Side-chain changes in a minibinder against a bacterial Wzt C-terminal domain

An aspartate set a negative charge beside the isoleucine and phenylalanine side chains of a β-strand in the target, a bacterial Wzt C-terminal domain-containing protein. A 70-residue minibinder was modelled against this site. Nothing was measured; all structures and effects on binding were computational predictions.

Target sequence: MASSVSKETKQSKDLKLELLYTLFCDDVRLEVGNKLSLMGVFQNIMVQQLPVSLIKFAVVNHWQGEGEYLSEVRILTPDRKLPVVVSQPTRFEIASRGFADNISFFVNVTFPSAGEYWVQTLINSNLFDEQPLTITDGRESPPMGSSDVVH

Starting binder sequence: GIRELRATRPEFLARDPDLGNAARVAAQITVDREDGSQVTITIPALSRDEQEAFDLVDDLNREIIREILQ

Co-folded model of the target and the binder:
């Protein structure tokens, strides 16, 4: 349901473009036979130190539709006031009723605090979709071994 | 298969010692596949140090991108 929020806006309803999913992962490989492998899919990251920098990850958008579009992916702070990182805008094209994938790699992205960051996908400079990426401070939650009790 | 591939600056795939500051130039790779689908890969501008760290973590991904570019 969240991936189709932009289809409920007036701008989204006028586009022949559907976002079927957005996933975050550590890496992406293009396989033989027109397939993609998404390695290390995540929605939440538990860290032992803040601020934290993630060495590398990808945001994958999977589209169906037709036309030419300009896409951009950005990650905003939890209050949505500041960008953490922004991809370069990229043009892509979908043949009639076809599919397309955008794979946006990010390197050395620093998250200053714990919270729900907002991974936004823009189409033609307008917000199309928004997904949370949660950074959790693992120092505030004891390890969940075989017991919650710590001596 | 790949029908057509276009790349503008895939610098983290090309370890060029003459491009010190050029590692900050983003690269975009467009792959048109034979089933009519398109894959677009956006690579951020990287410093030399960031490119080396990226290579260490992702040798296999570099092989895939190299295959796309060849």
């Amino acid at each position: 349901m969240a991936s189709s929020v932009s289809k409920e806006t007036k701008q989204s309803k006028d586009l022949k473009l559907e976002l079927l999913y957005t996933l975050f992962c550590d890496d992406v490989r293009l396989e033989v036979g027109n397939k993609l492998s998404l390695m290390g899919v995540f929605q939440n990251i538990m860290v032992q130190q803040l601020p934290v920098s993630l060495i590398k990850f990808a945001v994958v958008n999977h589209w169906q539709g037709e036309g030419e579009y300009l896409s951009e992916v950005r990650i905003l702070t939890p209050d949505r006031k500041l960008p953490v990182v922004v991809s370069q805008p990229t043009r892509f094209e979908i043949a009639s009723r076809g599919f397309a994938d955008n794979i946006s790699f990010f390197v050395n992205v620093t998250f200053p605090s714990a919270g729900e960051y907002w991974v936004q996908t823009l189409i033609n400079s307008n917000l199309f979709d928004e997904q949370p990426l949660t950074i959790t401070d693992g120092r505030e939650s004891p390890p969940m071994g075989s017991s919650d009790v710590v001596h | 298969g790949i029908r057509e591939l276009r790349a503008t600056r895939p610098e983290f795939l090309a370890r060029d010692p003459d491009l010190g500051n050029a590692a900050r130039v983003a690269a975009q790779i467009t792959v048109d596949r034979e089933d009519g689908s398109q894959v677009t890969i956006t690579i951020p501008a990287l410093s030399r140090d960031e490119q080396e760290a990226f290579d260490l973590v992702d040798d296999l991904n570099r092989e895939i991108i190299r295959e796309i570019l060849q």

Initially, the binder's fourth strand paired through its backbone with that aspartate, target Asp101, and with target Ile103 and Phe105. Binder Arg33 formed a salt bridge with Asp101, and the binder's helix reached target Leu30, Lys56 and Asn108. Each step changed the best binder so far, the incumbent, and was judged against it. Changes were carried forward only where stated.

Step 1 combined p.Arg33Glu, p.Gln38Met and p.Ile68Ala, and predicted binding was reduced. Binder Arg33 had bridged to target Asp101 and hydrogen-bonded to the Asn34 backbone, while binder Gln38 had bonded to the target's Glu93 backbone. Glutamate could repel Asp101, and methionine lacked glutamine's amide. Binder Ile68 had only grazed target Leu30. The variant could not be placed reliably.

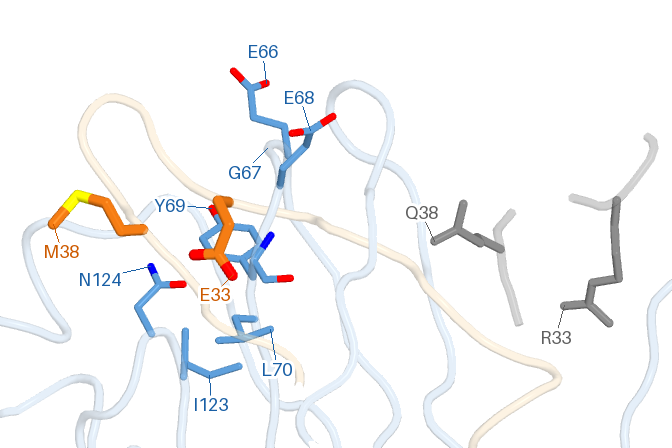
Changes p.Gln38Met and p.Arg33Glu overlaid on the earlier pose, with target Glu66 to Leu70, Ile123 and Asn124 (old side chains gray, new orange, target blue). Here and below, any dashes link polar atoms that lie close in one sampled model; the discussion ignores those that don't recur across predictions.

Step 2, with p.Arg33Glu, p.Leu46Glu and p.Ile68Pro, underperformed in silico. Besides the same charge reversal, it put an acid where binder Leu46 had rested against hydrophobic target Val107, and a helix-breaking proline into the binder's helix. Any of these might explain its uncertain placement.

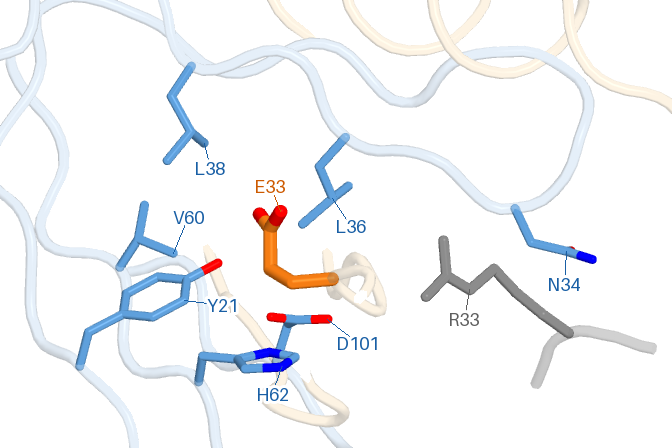
Change p.Arg33Glu overlaid on the earlier pose, with target Asn34, Leu36 and Asp101.

Step 3 introduced p.Gln28Val, p.Ile41Asp and p.Phe54Trp, with a negative predicted effect. Binder Ile41 had nestled against target Ile103 and Phe105, a nonpolar setting ill suited to aspartate. Binder Gln28 and Phe54 had contacted target Thr90 and Lys56, respectively. No dependable complex emerged.

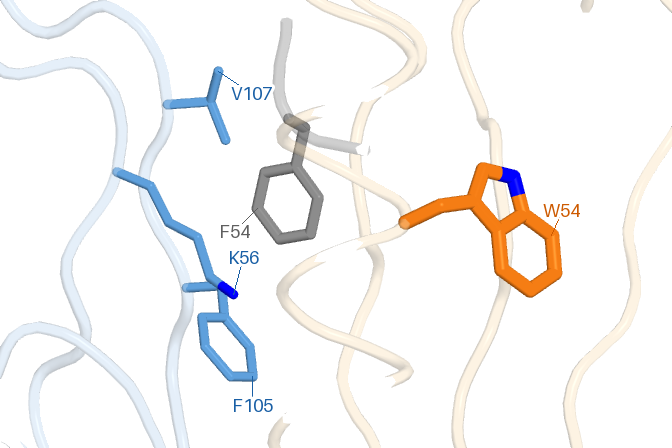
Change p.Phe54Trp overlaid on the earlier pose, with target Lys56, Phe105 and Val107.

Step 4 combined p.Thr42Ser, p.Arg48Lys and p.Glu67Gln, and predicted binding was improved. Binder Ser42 kept the backbone pairing with target Ile103 and Phe105 but lacked threonine's hydrogen bond to target Thr90. The other positions had no persistent target contact before or after. The binder shifted, its Ser37 meeting target Phe99 and its Val39 leaving target Ile103. These contacts did not clearly explain the gain. All three changes entered the incumbent.

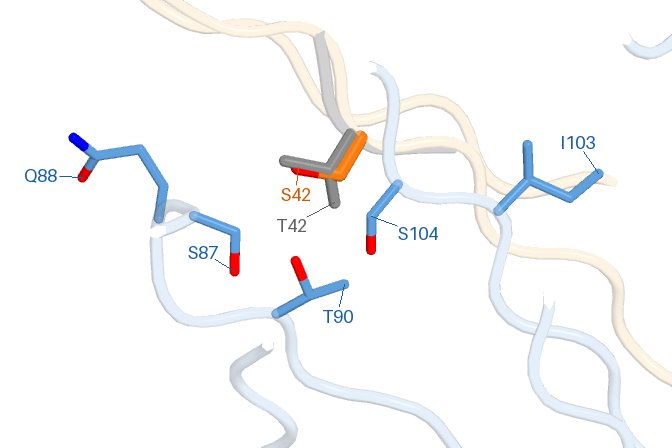
Change p.Thr42Ser with target Thr90, Ile103 and Ser104.

In step 5, p.Gln28Asn, p.Arg33Ala and p.Ile68Leu greatly reduced predicted binding. Binder Gln28 had by now been hydrogen-bonding to target Thr90 and the Pro89 backbone, which the shorter asparagine might not reach. Alanine could not bridge to target Asp101, and binder Ile68 had lacked a lasting contact. The variant's position was unresolved.

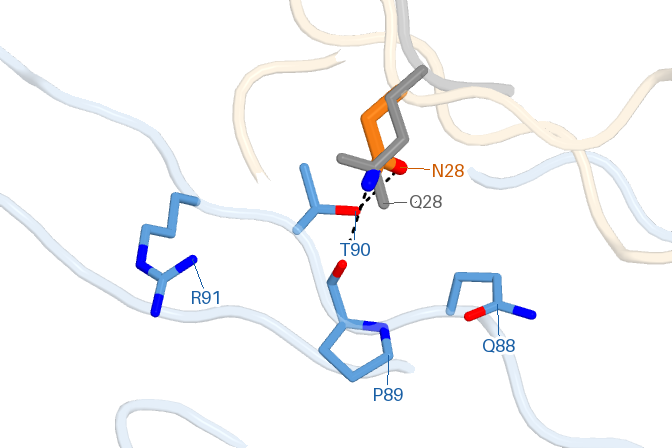
Change p.Gln28Asn with target Gln88 to Arg91.

Step 6 made p.Arg3Gln, p.Thr40Glu and p.Ile68Phe, and underperformed badly in silico, leaving the binding mode uncertain. Only binder Thr40 had held steady contacts, lying against target Thr90 and pairing with target Asp101 and Ile103. Glutamate, less suited to strands than threonine, may also have brought a like charge near Asp101.

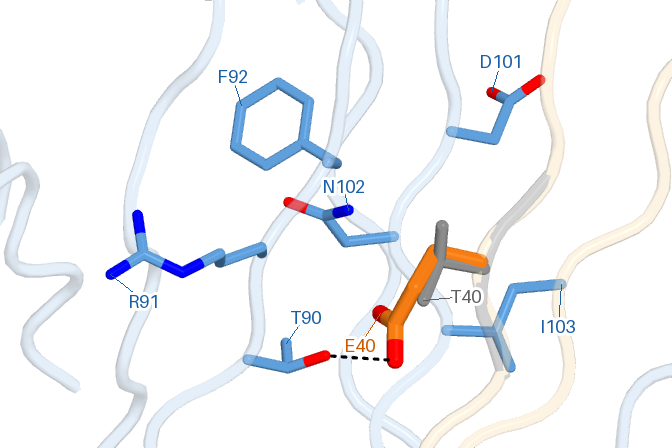
Change p.Thr40Glu with target Thr90, Phe92, Asp101 and Ile103.

For step 7, p.Ile2Met, p.Ala26Leu and p.Gln28Arg, the predicted effect was strongly negative. Binder Ile2 had merely brushed target Asn34, but Ala26 had sat against target Gln88, near the hydrogen bonds of binder Gln28. The larger leucine and arginine may have crowded this patch, although no trustworthy structure showed it.

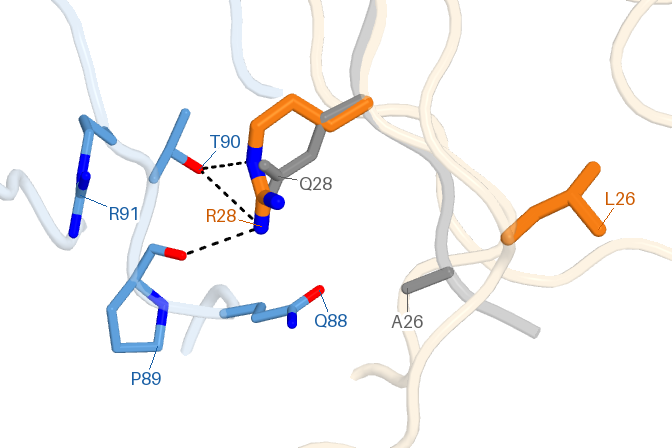
Changes p.Gln28Arg and p.Ala26Leu with target Gln88 to Arg91.

Step 8 brought p.Gln28Pro, p.Arg33Lys and p.Gln38Trp, and predicted binding fell sharply, with no reliable placement. All three original side chains had hydrogen-bonded to the target's backbone, at Pro89, Asn34 and Glu93, respectively. Lysine kept arginine's charge without its broad guanidinium group, tryptophan added bulk, and proline may have distorted the binder's third strand.

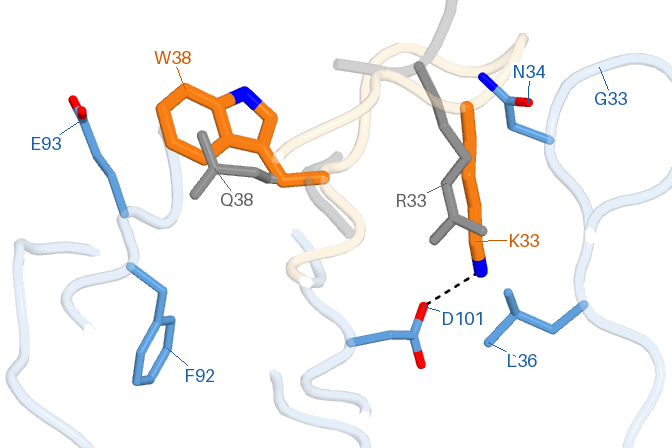
Changes p.Gln38Trp and p.Arg33Lys with target Asn34, Glu93 and Asp101.

Step 9, p.Ser37Thr alone, greatly underperformed in silico. Binder Ser37 had contacted target Phe99, and threonine added only a methyl group, yet the complex was no longer modelled with confidence. That contact offered no clear explanation.

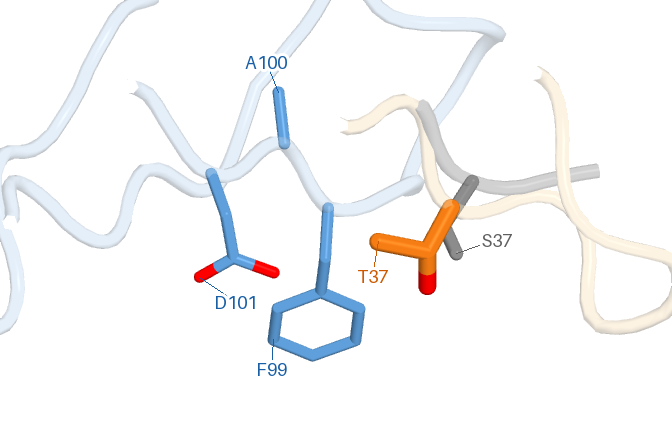
Change p.Ser37Thr with target Phe99, Ala100 and Asp101.

With p.Thr40Tyr, p.Glu50Phe and p.Ile64His in step 10, predicted binding was much reduced. Tyrosine put a large ring where binder Thr40 had fitted against target Thr90, and phenylalanine could not reproduce the hydrogen bond from binder Glu50 to target Asn108. Binder Ile64 had only skimmed target Leu30. The new arrangement was indeterminate.

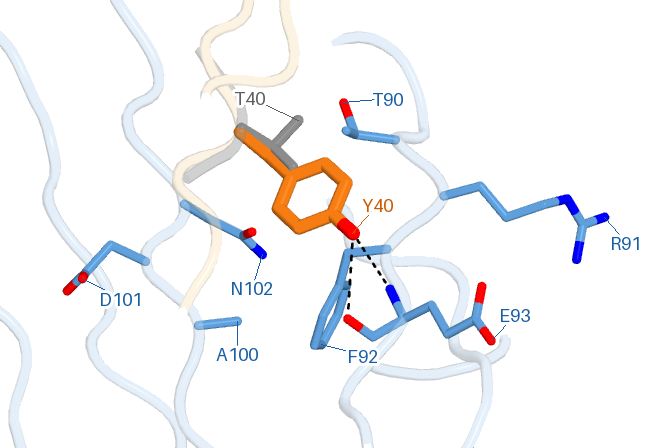
Change p.Thr40Tyr with target Thr90, Phe92, Asp101 and Asn102.

Step 11 joined p.Ala26Thr, p.Asp32Tyr and p.Ala53Ile, and the predicted effect was markedly negative. Binder Ala26 had contacted target Gln88, while Asp32 and Ala53 had lightly touched target Asn34 and Ile55. Every replacement was larger, suggesting crowding, but the complex was too uncertain to show where.

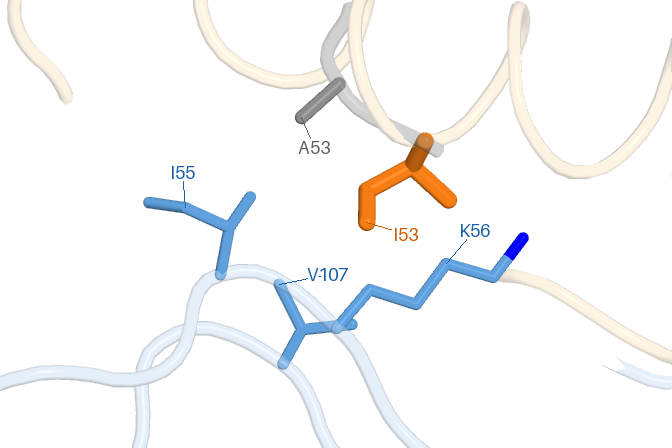
Change p.Ala53Ile overlaid on the earlier pose, with target Ile55, Lys56 and Val107.

Step 12 comprised p.Ala26Tyr, p.Gln28Glu and p.Ser42Asp, and severely underperformed in silico, without a settled binding mode. Tyrosine added bulk beside target Gln88. Glutamate could not donate a hydrogen bond to the target's Pro89 backbone as glutamine had, and aspartate, a poor strand former, may have disturbed pairing with target Ile103 and Phe105.

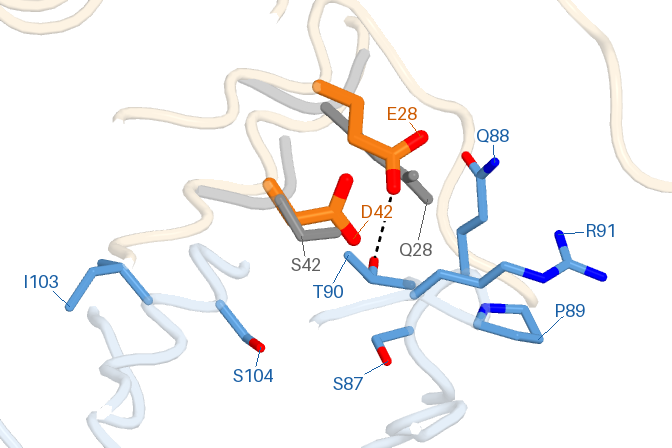
Changes p.Ser42Asp and p.Gln28Glu with target Pro89, Thr90, Ile103 and Ser104.

Step 13 joined p.Ala14Gly, p.Ala22Lys and p.Ser37Thr, and the predicted effect was strongly positive. Binder Thr37 contacted target Phe99 as serine had, Lys22 newly grazed target Thr110, and position 14 still had no steady contact. The binder moved, its Gly1, Leu19 and Ala27 engaging target Asn34, Pro83 and Gln88, respectively. Binder Pro44 lost target Phe105 and Val107, and Leu46 also left Val107. Since p.Ser37Thr alone had done poorly, one or both companion changes evidently made the difference, perhaps by reseating the binder. All three were carried forward.

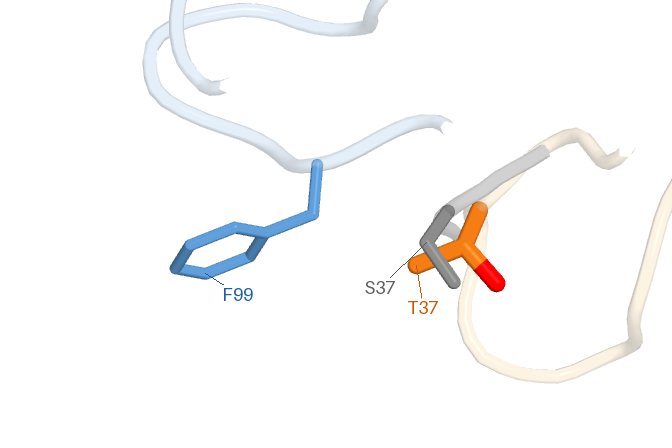
Change p.Ser37Thr with target Phe99.

In step 14, p.Asp18Val, p.Asp35His and p.Glu52Asn steeply reduced predicted binding. The binder's loop aspartates, Asp18 and Asp35, had contacted target Pro83 and Asn34, whereas Glu52 had no consistent partner. Aspartate often stabilizes turns, so the loops may have lost their shape, but the variant could not be positioned with assurance.

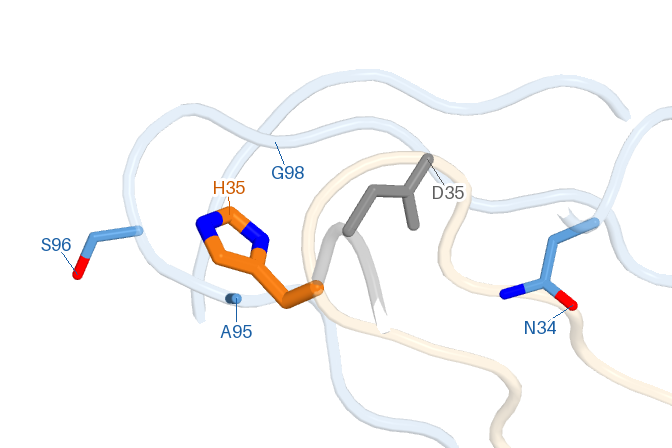
Change p.Asp35His with target Asn34, Ala95, Ser96 and Gly98.

Step 15 made p.Leu13Ile, and predicted binding was essentially unchanged. Binder Leu13 had faintly touched target Gln88, and the equally hydrophobic isoleucine made no lasting contact, suggesting that this touch mattered little. The incumbent kept leucine.

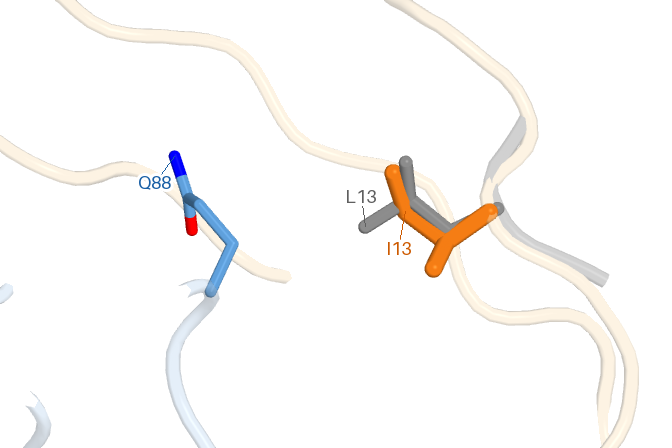
Change p.Leu13Ile with target Gln88.

Step 16, with p.Arg33Tyr, p.Ile41Lys and p.Leu56Phe, underperformed heavily in silico and gave no credible placement. Tyrosine could not form the salt bridge with target Asp101, and lysine put a charge where isoleucine had met target Ile103 and Phe105. Phenylalanine enlarged a side chain that had fitted against target Val107 and Asn108. Each could have contributed.

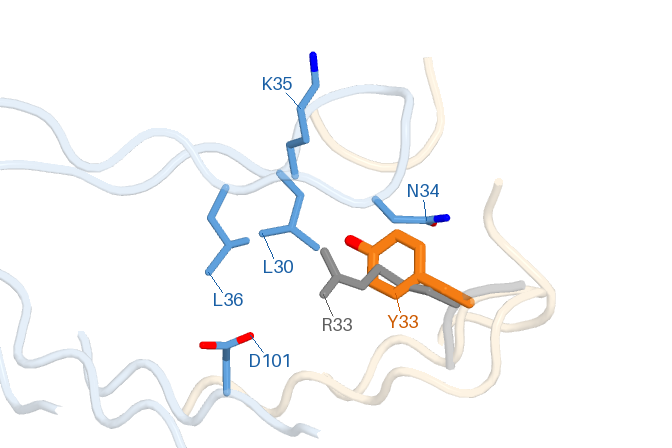
Change p.Arg33Tyr overlaid on the earlier pose, with target Leu30, Asn34 and Asp101.

Step 17 made p.Leu13Gln, and predicted binding was greatly reduced, with the complex poorly defined. Losing the faint contact with target Gln88 was an unlikely cause, since isoleucine had lost it without penalty. Position 13 more plausibly needed a hydrophobic side chain to support the binder's own fold.

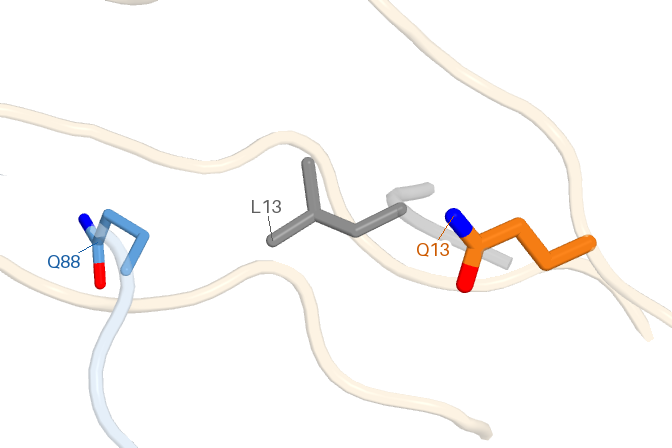
Change p.Leu13Gln overlaid on the earlier pose, with target Gln88.

Step 18, p.Pro44Thr, outperformed the incumbent in silico. Binder Thr44 kept proline's contacts with target Ser87 and Phe106 and added backbone hydrogen bonds with target Phe105 and Val107. Proline lacks a backbone NH, so threonine probably helped by extending the strand pairing. Binder Glu11 and Leu13 engaged target Gln88, and Asp18 reached target Leu82. Binder Ala27 lost its bond to Gln88, and Ser42 lost one it had by then formed with target Thr90. The change was retained.

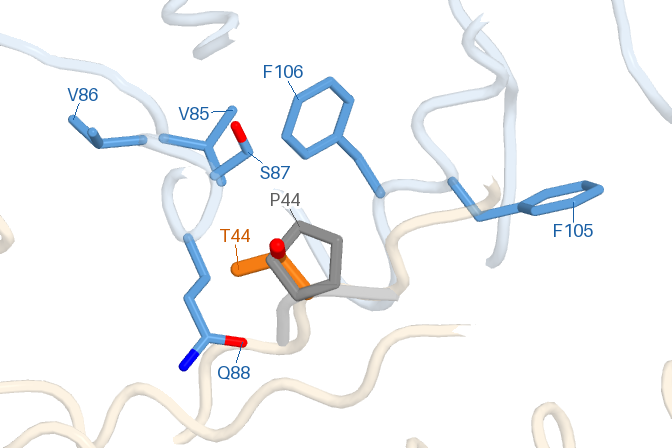
Change p.Pro44Thr with target Ser87, Gln88, Phe105 and Phe106.

That variant was the best overall, with a confidently modelled interface and far better predicted binding than the start. It carried p.Ala14Gly, p.Ala22Lys, p.Ser37Thr, p.Thr42Ser, p.Pro44Thr, p.Arg48Lys and p.Glu67Gln.

Final binder sequence: GIRELRATRPEFLGRDPDLGNKARVAAQITVDREDGTQVTISITALSKDEQEAFDLVDDLNREIIRQILQ

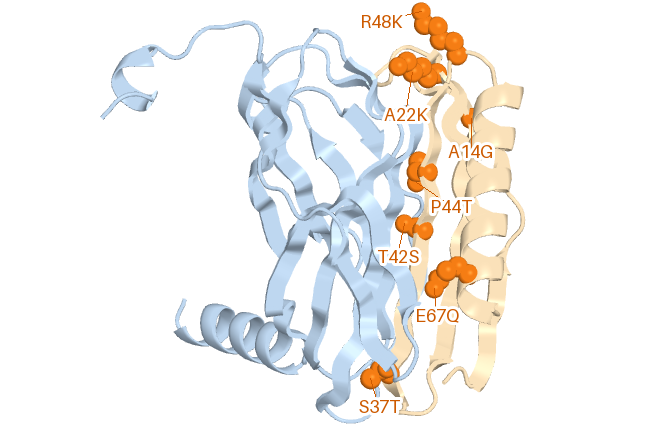
The whole final complex, with the target pale blue, the binder pale orange and side chains differing from the start as orange spheres.

Above all, the predictions favored an unbroken binder strand, from Gln38 to Leu46, paired with target Asp101 through Val107, with threonine preferred to proline at position 44. Along it, hydrophobic binder Val39, Ile41 and Ile43 covered target Ile103 and Phe105, while the small hydroxyl-bearing Thr40 and Ser42 bonded to target Asn102 and Ser104. Nonpolar Leu56, Leu60 and Ile64 of the binder's helix extended the cover over target Val107 and Phe105.

Around this core, the favored designs kept binder Arg33 against target Asp101 and Asn34, Gln28 bonding to the target's Gln88 to Thr90 segment, and a small Ala26 beside target Gln88. Those preferences were tentative, because these positions were never changed alone. The same caution applied to avoiding charges at binder positions 40 to 42 and added bulk at 26 and 40. Single changes argued more directly against polar glutamine at binder position 13, and against threonine at 37 without the accompanying changes at 14 and 22.